Target, a fungal homeobox domain-containing protein (the sequence may be a single domain of it): RPKRKRITPDQLHILTELFQQTDTPNHDLREKIAKKLNMTNREVQVWFQNRRAKVNRLRLQQQQQQQ

Starting binder, a nanobody (VHH) of 126 residues: EVQLVESGGGLVQAGDSLRLSCTASGRTISIINMAWFRQAPGKEREFVSVINWLLDRTDYADSVRGRFSISADSAKNTVYLQMNSLKPEDTAVYYCAVPSSARLSLRRTLSSYAHWGQGTQVTVSS

Here is the predicted structure of the unmutated complex.
């Protein structure tokens, strides 16, 4: 059974709200987000990277479906 | 669920200082912005000050700028309002408030705030 830390629903909600306001937080903002959410700076960075990729994939799928 | 409790109000003379506190409890992980509003008798609730402690940014109503100072202690989930050079016009019930969602921007409007404390009375006599 994996010991991997999982993002809680509350953490995910806050990250998602922040993403809508900035999709590429700088180092200082990531550090503040990380401290607030009890995550590391890298975990926040990776979350934002993955979210940007997901949003871009969904956008491309919608464009293809409208063709 | 978020609960907010204000304290520190009282009766003072014009020119005096007071320090208000607002402590949050419950679901506090989502709290990034905290604001103070006030309501004088017969008047609408008006913005006083706001702090975003994620960004270390503050804003103030023009009527209190330079006299009031907002600060926060995130470890205690507490925001403070230092009120200096108090005037009779500052007499009001002071409320702290938080928005329903995490926000990076500073909001001055009542509609931006979803959770409110019960208020603390500040009375400034001449």
């Amino acid at each position: 059974r994996p010991k991997r830390k999982r993002i809680t629903p509350d953490q995910l909600h806050i990250l998602t709200e922040l993403f809508q306001q900035t999709d590429t937080p700088n180092h200082d903002l990531r550090e503040k987000i990380a401290k607030k959410l009890n995550m590391t700076n890298r975990e926040v960075q990776v979350w934002f990277q993955n979210r940007r990729a997901k949003v871009n994939r969904l956008r491309l799928q919608q464009q293809q479906q409208q063709q | 669920e978020v609960q907010l409790v204000e304290s520190g109000g009282g009766l003072v003379q014009a020119g005096d200082s007071l320090r208000l506190s607002c402590t949050a409890s419950g679901r506090t992980i989502s709290i990034i912005n905290m604001a103070w509003f006030r309501q004088a008798p017969g008047k609408e609730r008006e913005f006083v000050s706001v702090i975003n402690w994620l960004l270390d940014r503050t804003d103030y109503a023009d009527s209190v700028r330079g006299r009031f100072s907002i600060s926060a202690d995130s470890a205690k989930n507490t925001v403070y309002l230092q009120m200096n050079s108090l005037k009779p016009e500052d007499t009001a019930v002071y409320y702290c408030a938080v928005p329903s969602s995490a926000r990076l921007s500073l909001r001055r409007t009542l509609s931006s705030y979803a959770h409110w404390g019960q208020g603390t009375q500040v009375t400034v006599s001449s």

The site was largely helical. It comprised the target's hydrophobic I14, L18, L29, I33 and L37, acidic D10 and E17, basic K32, K35 and K36, and polar Q11, H13 and Q21, with N38 in a loop. Numbering is sequential along each chain and follows no antibody scheme. All structures and changes in binding came from a computational model that assessed predicted interfaces, and none was measured.

In the starting design, CDR1 paired R27 with target D10, laid I29 and S30 against target I14, and made backbone hydrogen bonds to target K36. CDR2 reached target L29, K32 and I33, while CDR3 lay along target E17, L18, Q21 and T22. Each variant carried swaps in the binder and was compared with the incumbent, the best design up to that point.

With I31L/L55F, predicted binding was weaker. In CDR1, I31 had made a backbone hydrogen bond to target K36, and in CDR2, L55 had only grazed target L29 and K32. Leucine moves the branch point of the side chain and phenylalanine adds bulk, but the variant could not be placed reliably, leaving the cause unknown.

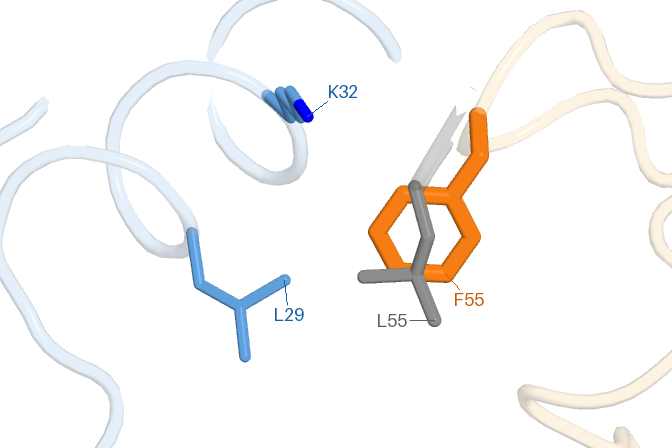
L55F near target L29 and K32, with the old side chain in gray, the new one in orange and target residues in blue. Only one of the repeated predictions is pictured each time, with dashes for its possible hydrogen bonds; the text goes by what most predictions agree on, which may be fewer bonds.

I29T/S105H left predicted affinity about the same. CDR1 residue I29 had rested against target D10, I14 and L37, whereas the smaller, more polar threonine only brushed D10, I14 and K36. In CDR3, histidine at 105 skimmed target Q21 as serine had. The contacts do not explain why the thinner packing cost so little, and the starting design remained the incumbent.

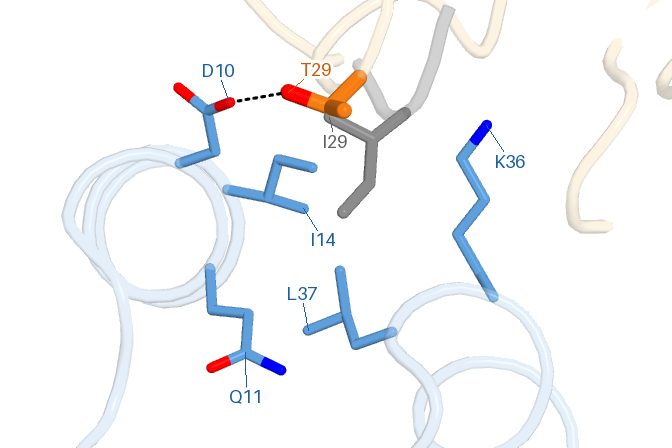
I29T with target D10, Q11, I14, K36 and L37.

The L54F/D56Y/S101Y variant was predicted to bind worse. In CDR2, L54 had nestled against target L29, K32 and I33, and D56 had formed a salt bridge with K32. CDR3 residue S101 had hardly reached target E17. The added aromatic rings may have crowded the interface, although no dependable pose emerged to show it.

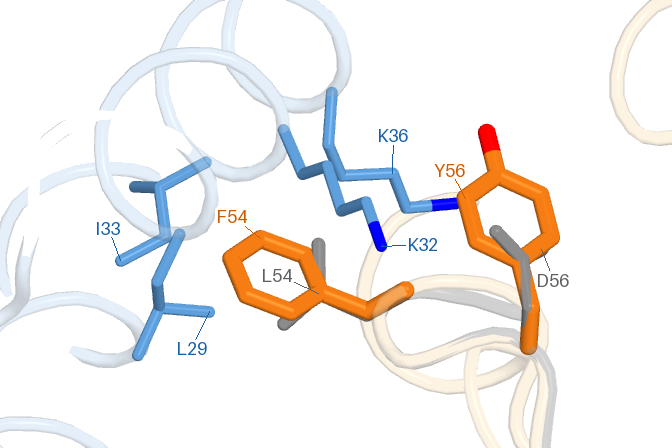
L54F and D56Y, laid onto the earlier design's pose, with target L29, K32, I33 and K36.

For A102P/S105R, both in CDR3, the modelled interface was essentially as good as before. Proline, which has no amide hydrogen to donate, lost alanine's backbone hydrogen bond to target E17, but kept the one to Q21 and extended its packing from E17 to I14. Arginine at 105 stayed at the fringe of target Q21, and binder I29 gained a backbone hydrogen bond to target K36. Gains and losses apparently cancelled, and the swaps were not kept.

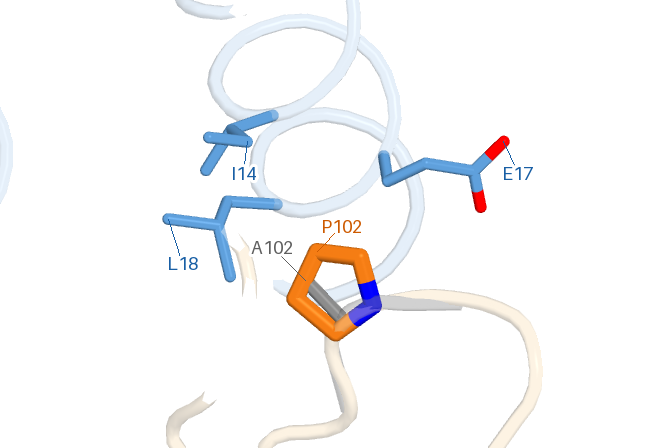
A102P with target I14, E17 and L18.

Predicted affinity decreased with I29Y/S101L/A102K. Each swap enlarged a side chain: I29 against target D10, I14 and L37, S101 at the edge of E17, and A102 close against E17. Lysine could in principle pair with that glutamate, but the model found no convincing arrangement, possibly because the added bulk did not fit.

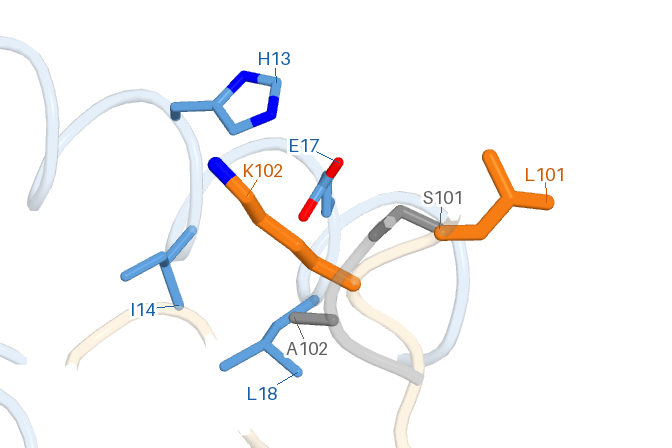
A102K and S101L, superposed on the earlier design's pose, with target H13, I14, E17 and L18.

W53Q/R103S gave stronger predicted binding and became the incumbent. W53 in CDR2 and R103 in CDR3 had made only glancing contact with target K36 and Q21, respectively. Now Q53 lay against K36 and hydrogen-bonded to it, while S103 hydrogen-bonded to target E17. Smaller polar groups seemed to suit these charged partners, though neither swap was tested alone.

The pose also shifted. Binder T28 traded its backbone hydrogen bond to target K36 for side-chain bonds to the backbone of K35 and K36, and settled against K36. Binder S30 lost its packing with target I14, and I31 its backbone bond to K36.

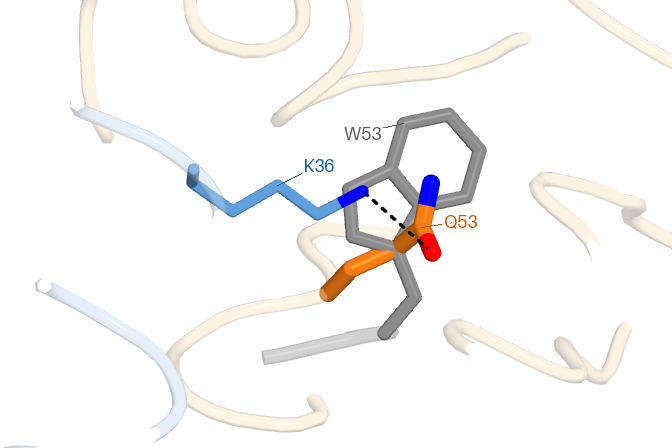
W53Q beside target K36.

R27Y/I32A was predicted to bind far worse. Both positions lie in CDR1, where R27 had formed the salt bridge with target D10 and I32 had leaned on target I14 and K36. Tyrosine lacks the positive charge and alanine offers much less hydrophobic surface, so either could account for the absence of a credible pose.

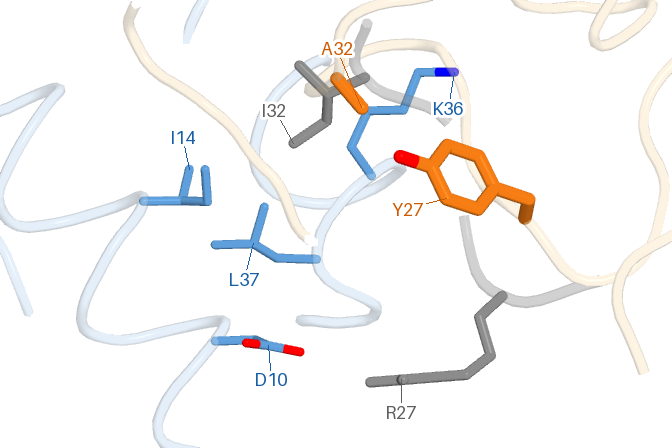
I32A and R27Y, laid onto the earlier design's pose, with target D10, I14, K36 and L37.

The modelled interface deteriorated with Q53L/S103G/R107S. Leucine at 53 could not hydrogen-bond to target K36 and only brushed it and K32. Glycine at 103 had no hydroxyl for target E17, and CDR3 position 107 made no lasting contact in either form. Binder T28 lost its side-chain grip on target K35 and K36, and T28 and I31 reverted to their earlier backbone bonds. The lost polar contacts probably contributed to the decline.

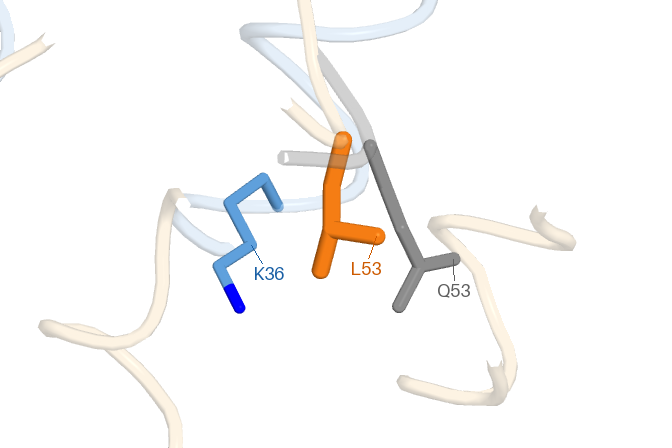
Q53L beside target K36.

With I31P/I32Y in CDR1, predicted affinity decreased sharply, and no trustworthy pose was found. I31 had by now only slight contact with target K36, but proline there could have distorted the loop. Tyrosine may also have been too large for the place that binder I32 filled against target I14 and K36.

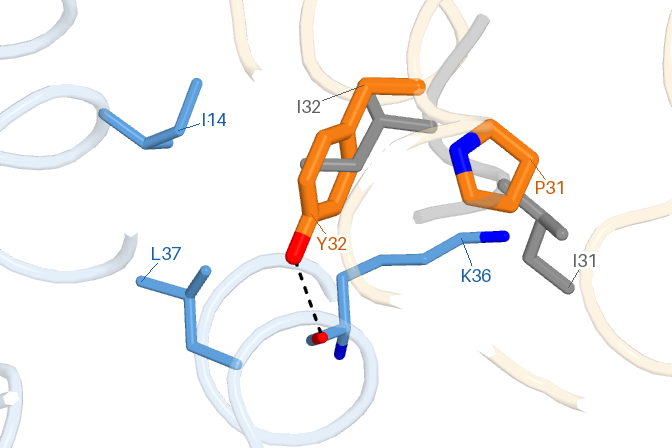
I32Y and I31P with target I14, K36 and L37.

Predicted binding was much weaker for R27W/D56Q. The swaps removed the charges behind the salt bridges from R27 to target D10 and from D56 to target K32, and the binder's placement became uncertain. This was consistent with a need for arginine at 27, although the effects of the swaps could not be separated.

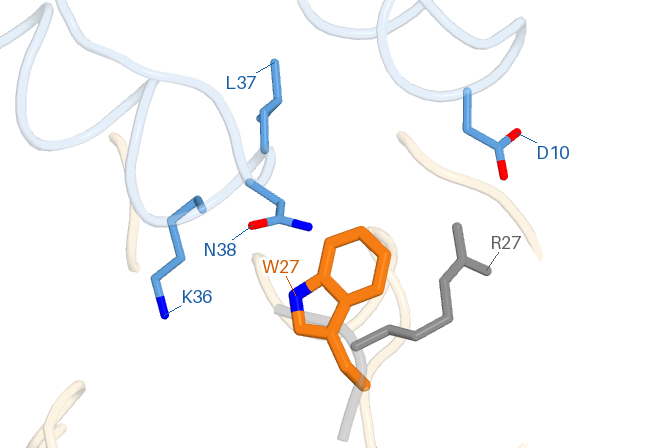
R27W with target D10, K36, L37 and N38.

I29D/S103M made the modelled interface deteriorate severely. In the incumbent, binder I29 sat among target D10, Q11, I14 and L37, with a backbone-to-backbone hydrogen bond to K36. Aspartate would bring negative charge onto a hydrophobic patch beside an acidic residue, and methionine would give up the hydroxyl that S103 offered target E17. Both explanations remained inferences, as no reliable complex was obtained.

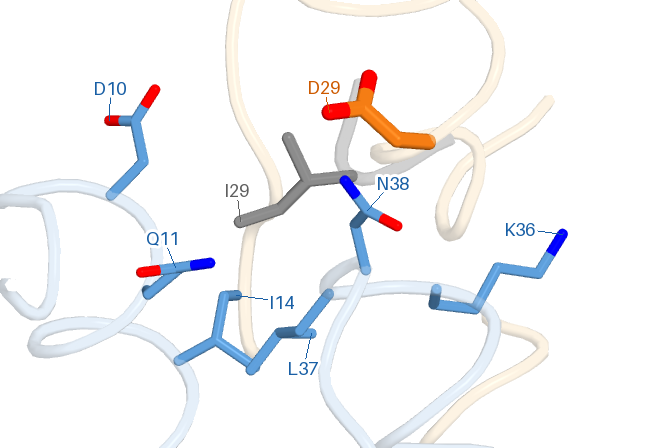
I29D, superposed on the earlier design's pose, with target D10, Q11, I14, K36, L37 and N38.

The I29R/A102S/S103K variant was predicted to bind much worse. Arginine and lysine might seem to complement target D10 and E17, yet no stable placement resulted. Long, charged chains may have been poor substitutes for I29 against target I14 and L37, and for the short hydrogen bond donor at 103. Serine also added polarity where A102, since the pose shift, had rested on target D10 and I14.

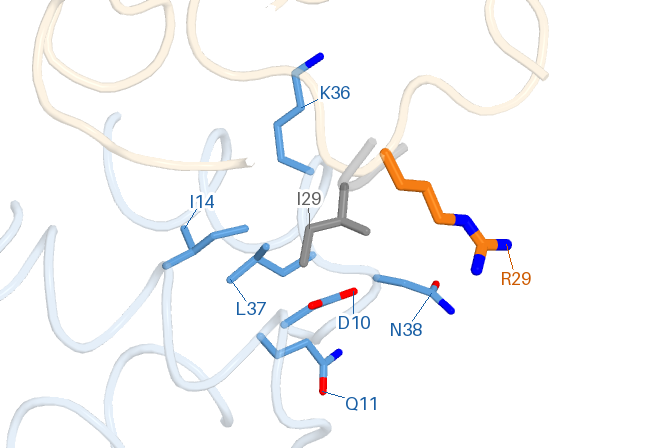
I29R with target D10, Q11, I14, K36, L37 and N38.

A102L/S105Y lowered predicted affinity. The pose shifted, with L102 lying against target E17 and L18 instead of D10 and I14, and making a backbone hydrogen bond to Q21. Tyrosine at 105 lost serine's faint contact with target E17. Although binder L104 gained packing with target Q21, the R27 salt bridge and the T28 hydrogen bonds disappeared. A bulkier CDR3 may thus have been accommodated at the expense of CDR1.

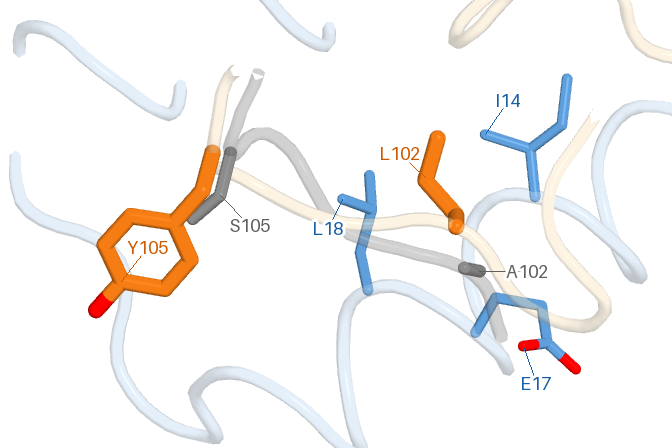
A102L and S105Y with target I14, E17 and L18, the old binder laid onto the new pose.

With T28D/I31T/A102S, predicted binding was far weaker and the pose was unresolved. The T28 hydroxyl had bonded to the backbone of target K35 and K36. Aspartate, though attracted to lysines, cannot normally donate a hydrogen bond to backbone carbonyls. The other swaps added polarity at 31, near target K36, and at 102, against target D10 and I14, and may have shared the blame.

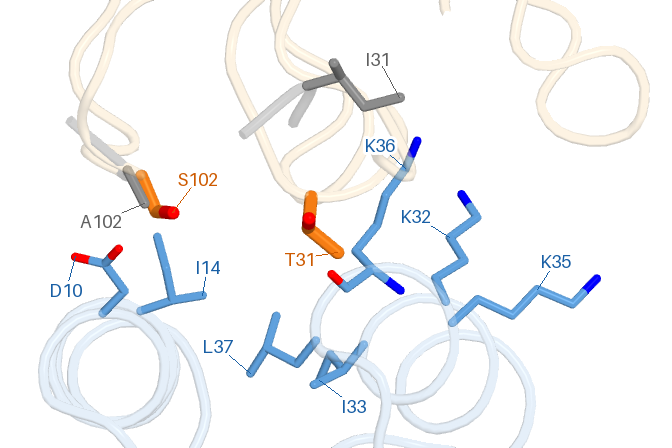
A102S and I31T, laid onto the earlier design's pose, with target D10, I14, K32, I33, K35, K36 and L37.

A large decrease in predicted affinity followed T28W/L104N. Tryptophan replaced the small hydroxyl-bearing residue beside target K35 and K36. Asparagine replaced a CDR3 leucine that had covered target I14, E17 and L18 and bonded to E17 through its backbone. Crowding at the first position or lost hydrophobic contact at the second could explain why the model settled on no clear pose.

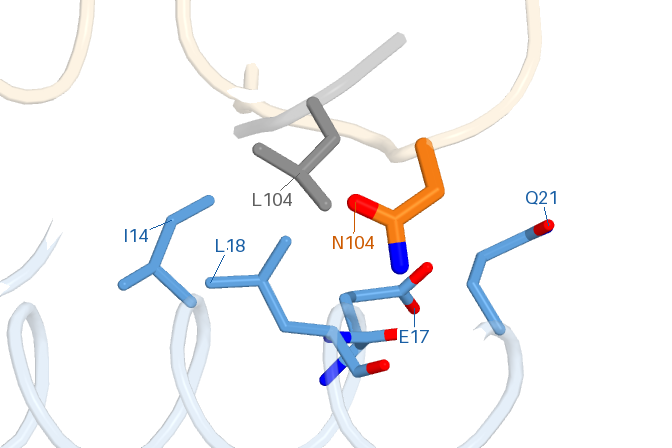
L104N with target I14, E17, L18 and Q21.

A102F/S103T was predicted to bind substantially worse, and could not be positioned with confidence. Threonine retained a hydroxyl that might have reached target E17, but added a methyl branch. Phenylalanine was the more drastic change and may not have fitted where alanine met target D10 and I14, in keeping with the other variants carrying large residues at 102.

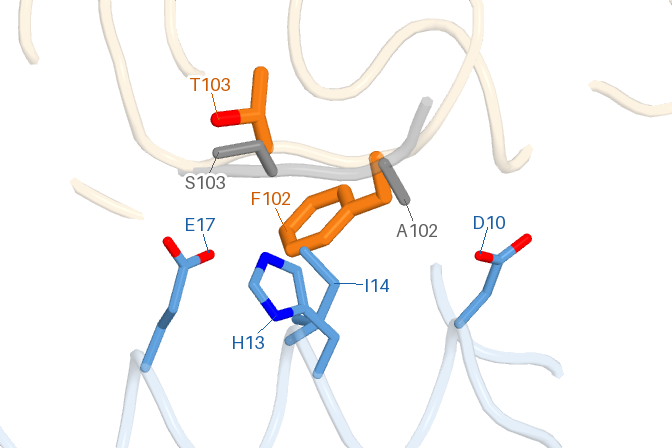
A102F and S103T, superposed on the earlier design's pose, with target D10, H13, I14 and E17.

With L54I/L104I, the modelled interface improved greatly, and this variant became the incumbent. In CDR2, I54 kept leucine's contacts with target I33 and K36 but exchanged K32 for the hydrophobic L18. In CDR3, I104 retained the packing against target I14, E17 and L18 and the backbone bond to E17. Binder A102 lost its contact with target D10. Branching closer to the backbone may have fitted the hydrophobic surface more snugly, but these modest contact changes did not fully explain so large a gain.

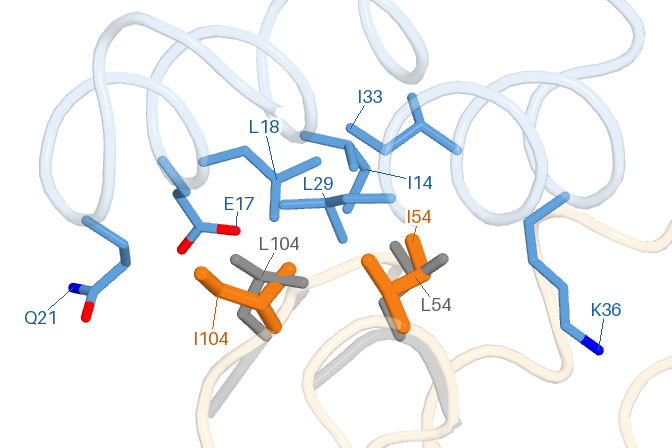
L54I and L104I with target I14, E17, L18, Q21, L29, I33 and K36.

Predicted affinity increased with D56G/A102P/S105R, and the swaps were kept. P102 rested against target D10 as well as I14, and R105 formed a salt bridge with target E17, which serine had merely grazed. Glycine at 56 gave up the salt bridge to target K32, and binder Q53 lost its hydrogen bond to K36, so neither bond was indispensable here. A102P/S105R had made no clear difference in the starting design, where arginine did not pair with E17. The intervening pose shift may have brought it within reach, although D56G could also have contributed.

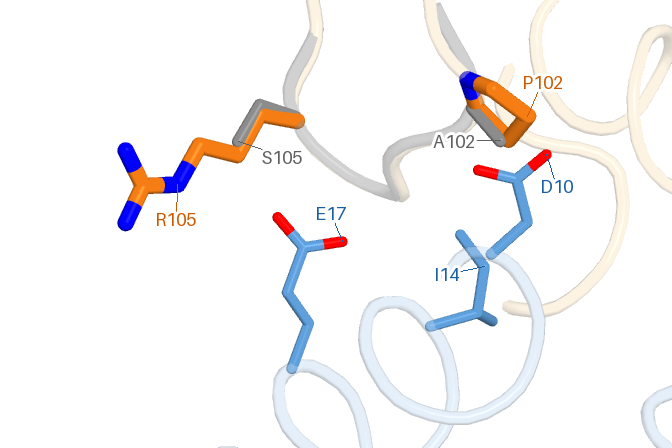
A102P and S105R with target D10, I14 and E17.

The best design overall carried W53Q/L54I/D56G/A102P/R103S/L104I/S105R. It was predicted to bind far better than the start, and its interface was modelled with confidence. Its sequence was: EVQLVESGGGLVQAGDSLRLSCTASGRTISIINMAWFRQAPGKEREFVSVINQILGRTDYADSVRGRFSISADSAKNTVYLQMNSLKPEDTAVYYCAVPSSPSIRLRRTLSSYAHWGQGTQVTVSS

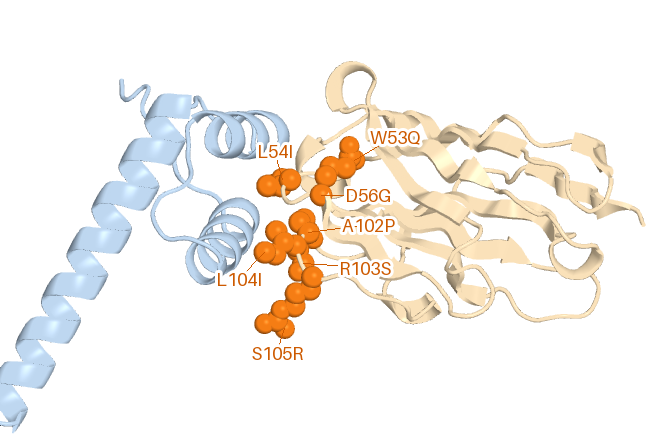
The whole final complex, with the target in pale blue, the binder in pale orange and side chains that differ from the start as orange spheres.

The predictions favored aliphatic side chains over the target's hydrophobic patch of I14, L18, I33 and L37, supplied by binder I29, I32, I54, L55 and I104, with a compact alanine or proline at 102. Around this patch, they favored arginine at 27 for target D10, and serine at 103 and arginine at 105 for target E17. Target K35 and K36 were held by the hydroxyl of T28, the backbones of I29 and framework S74, and packing from Q53, while R57 in CDR2 hydrogen-bonded to target Q21. A salt bridge to target K32 was dispensable.

The predictions disfavored variants with aromatic residues at 27, 28 or 54, charged or aromatic residues at 29, a much smaller or larger residue at 32, bulk or polarity at 102, replacements for serine at 103, or a polar residue at 104. Because swaps were always made in combination, these preferences remained inferences about individual positions.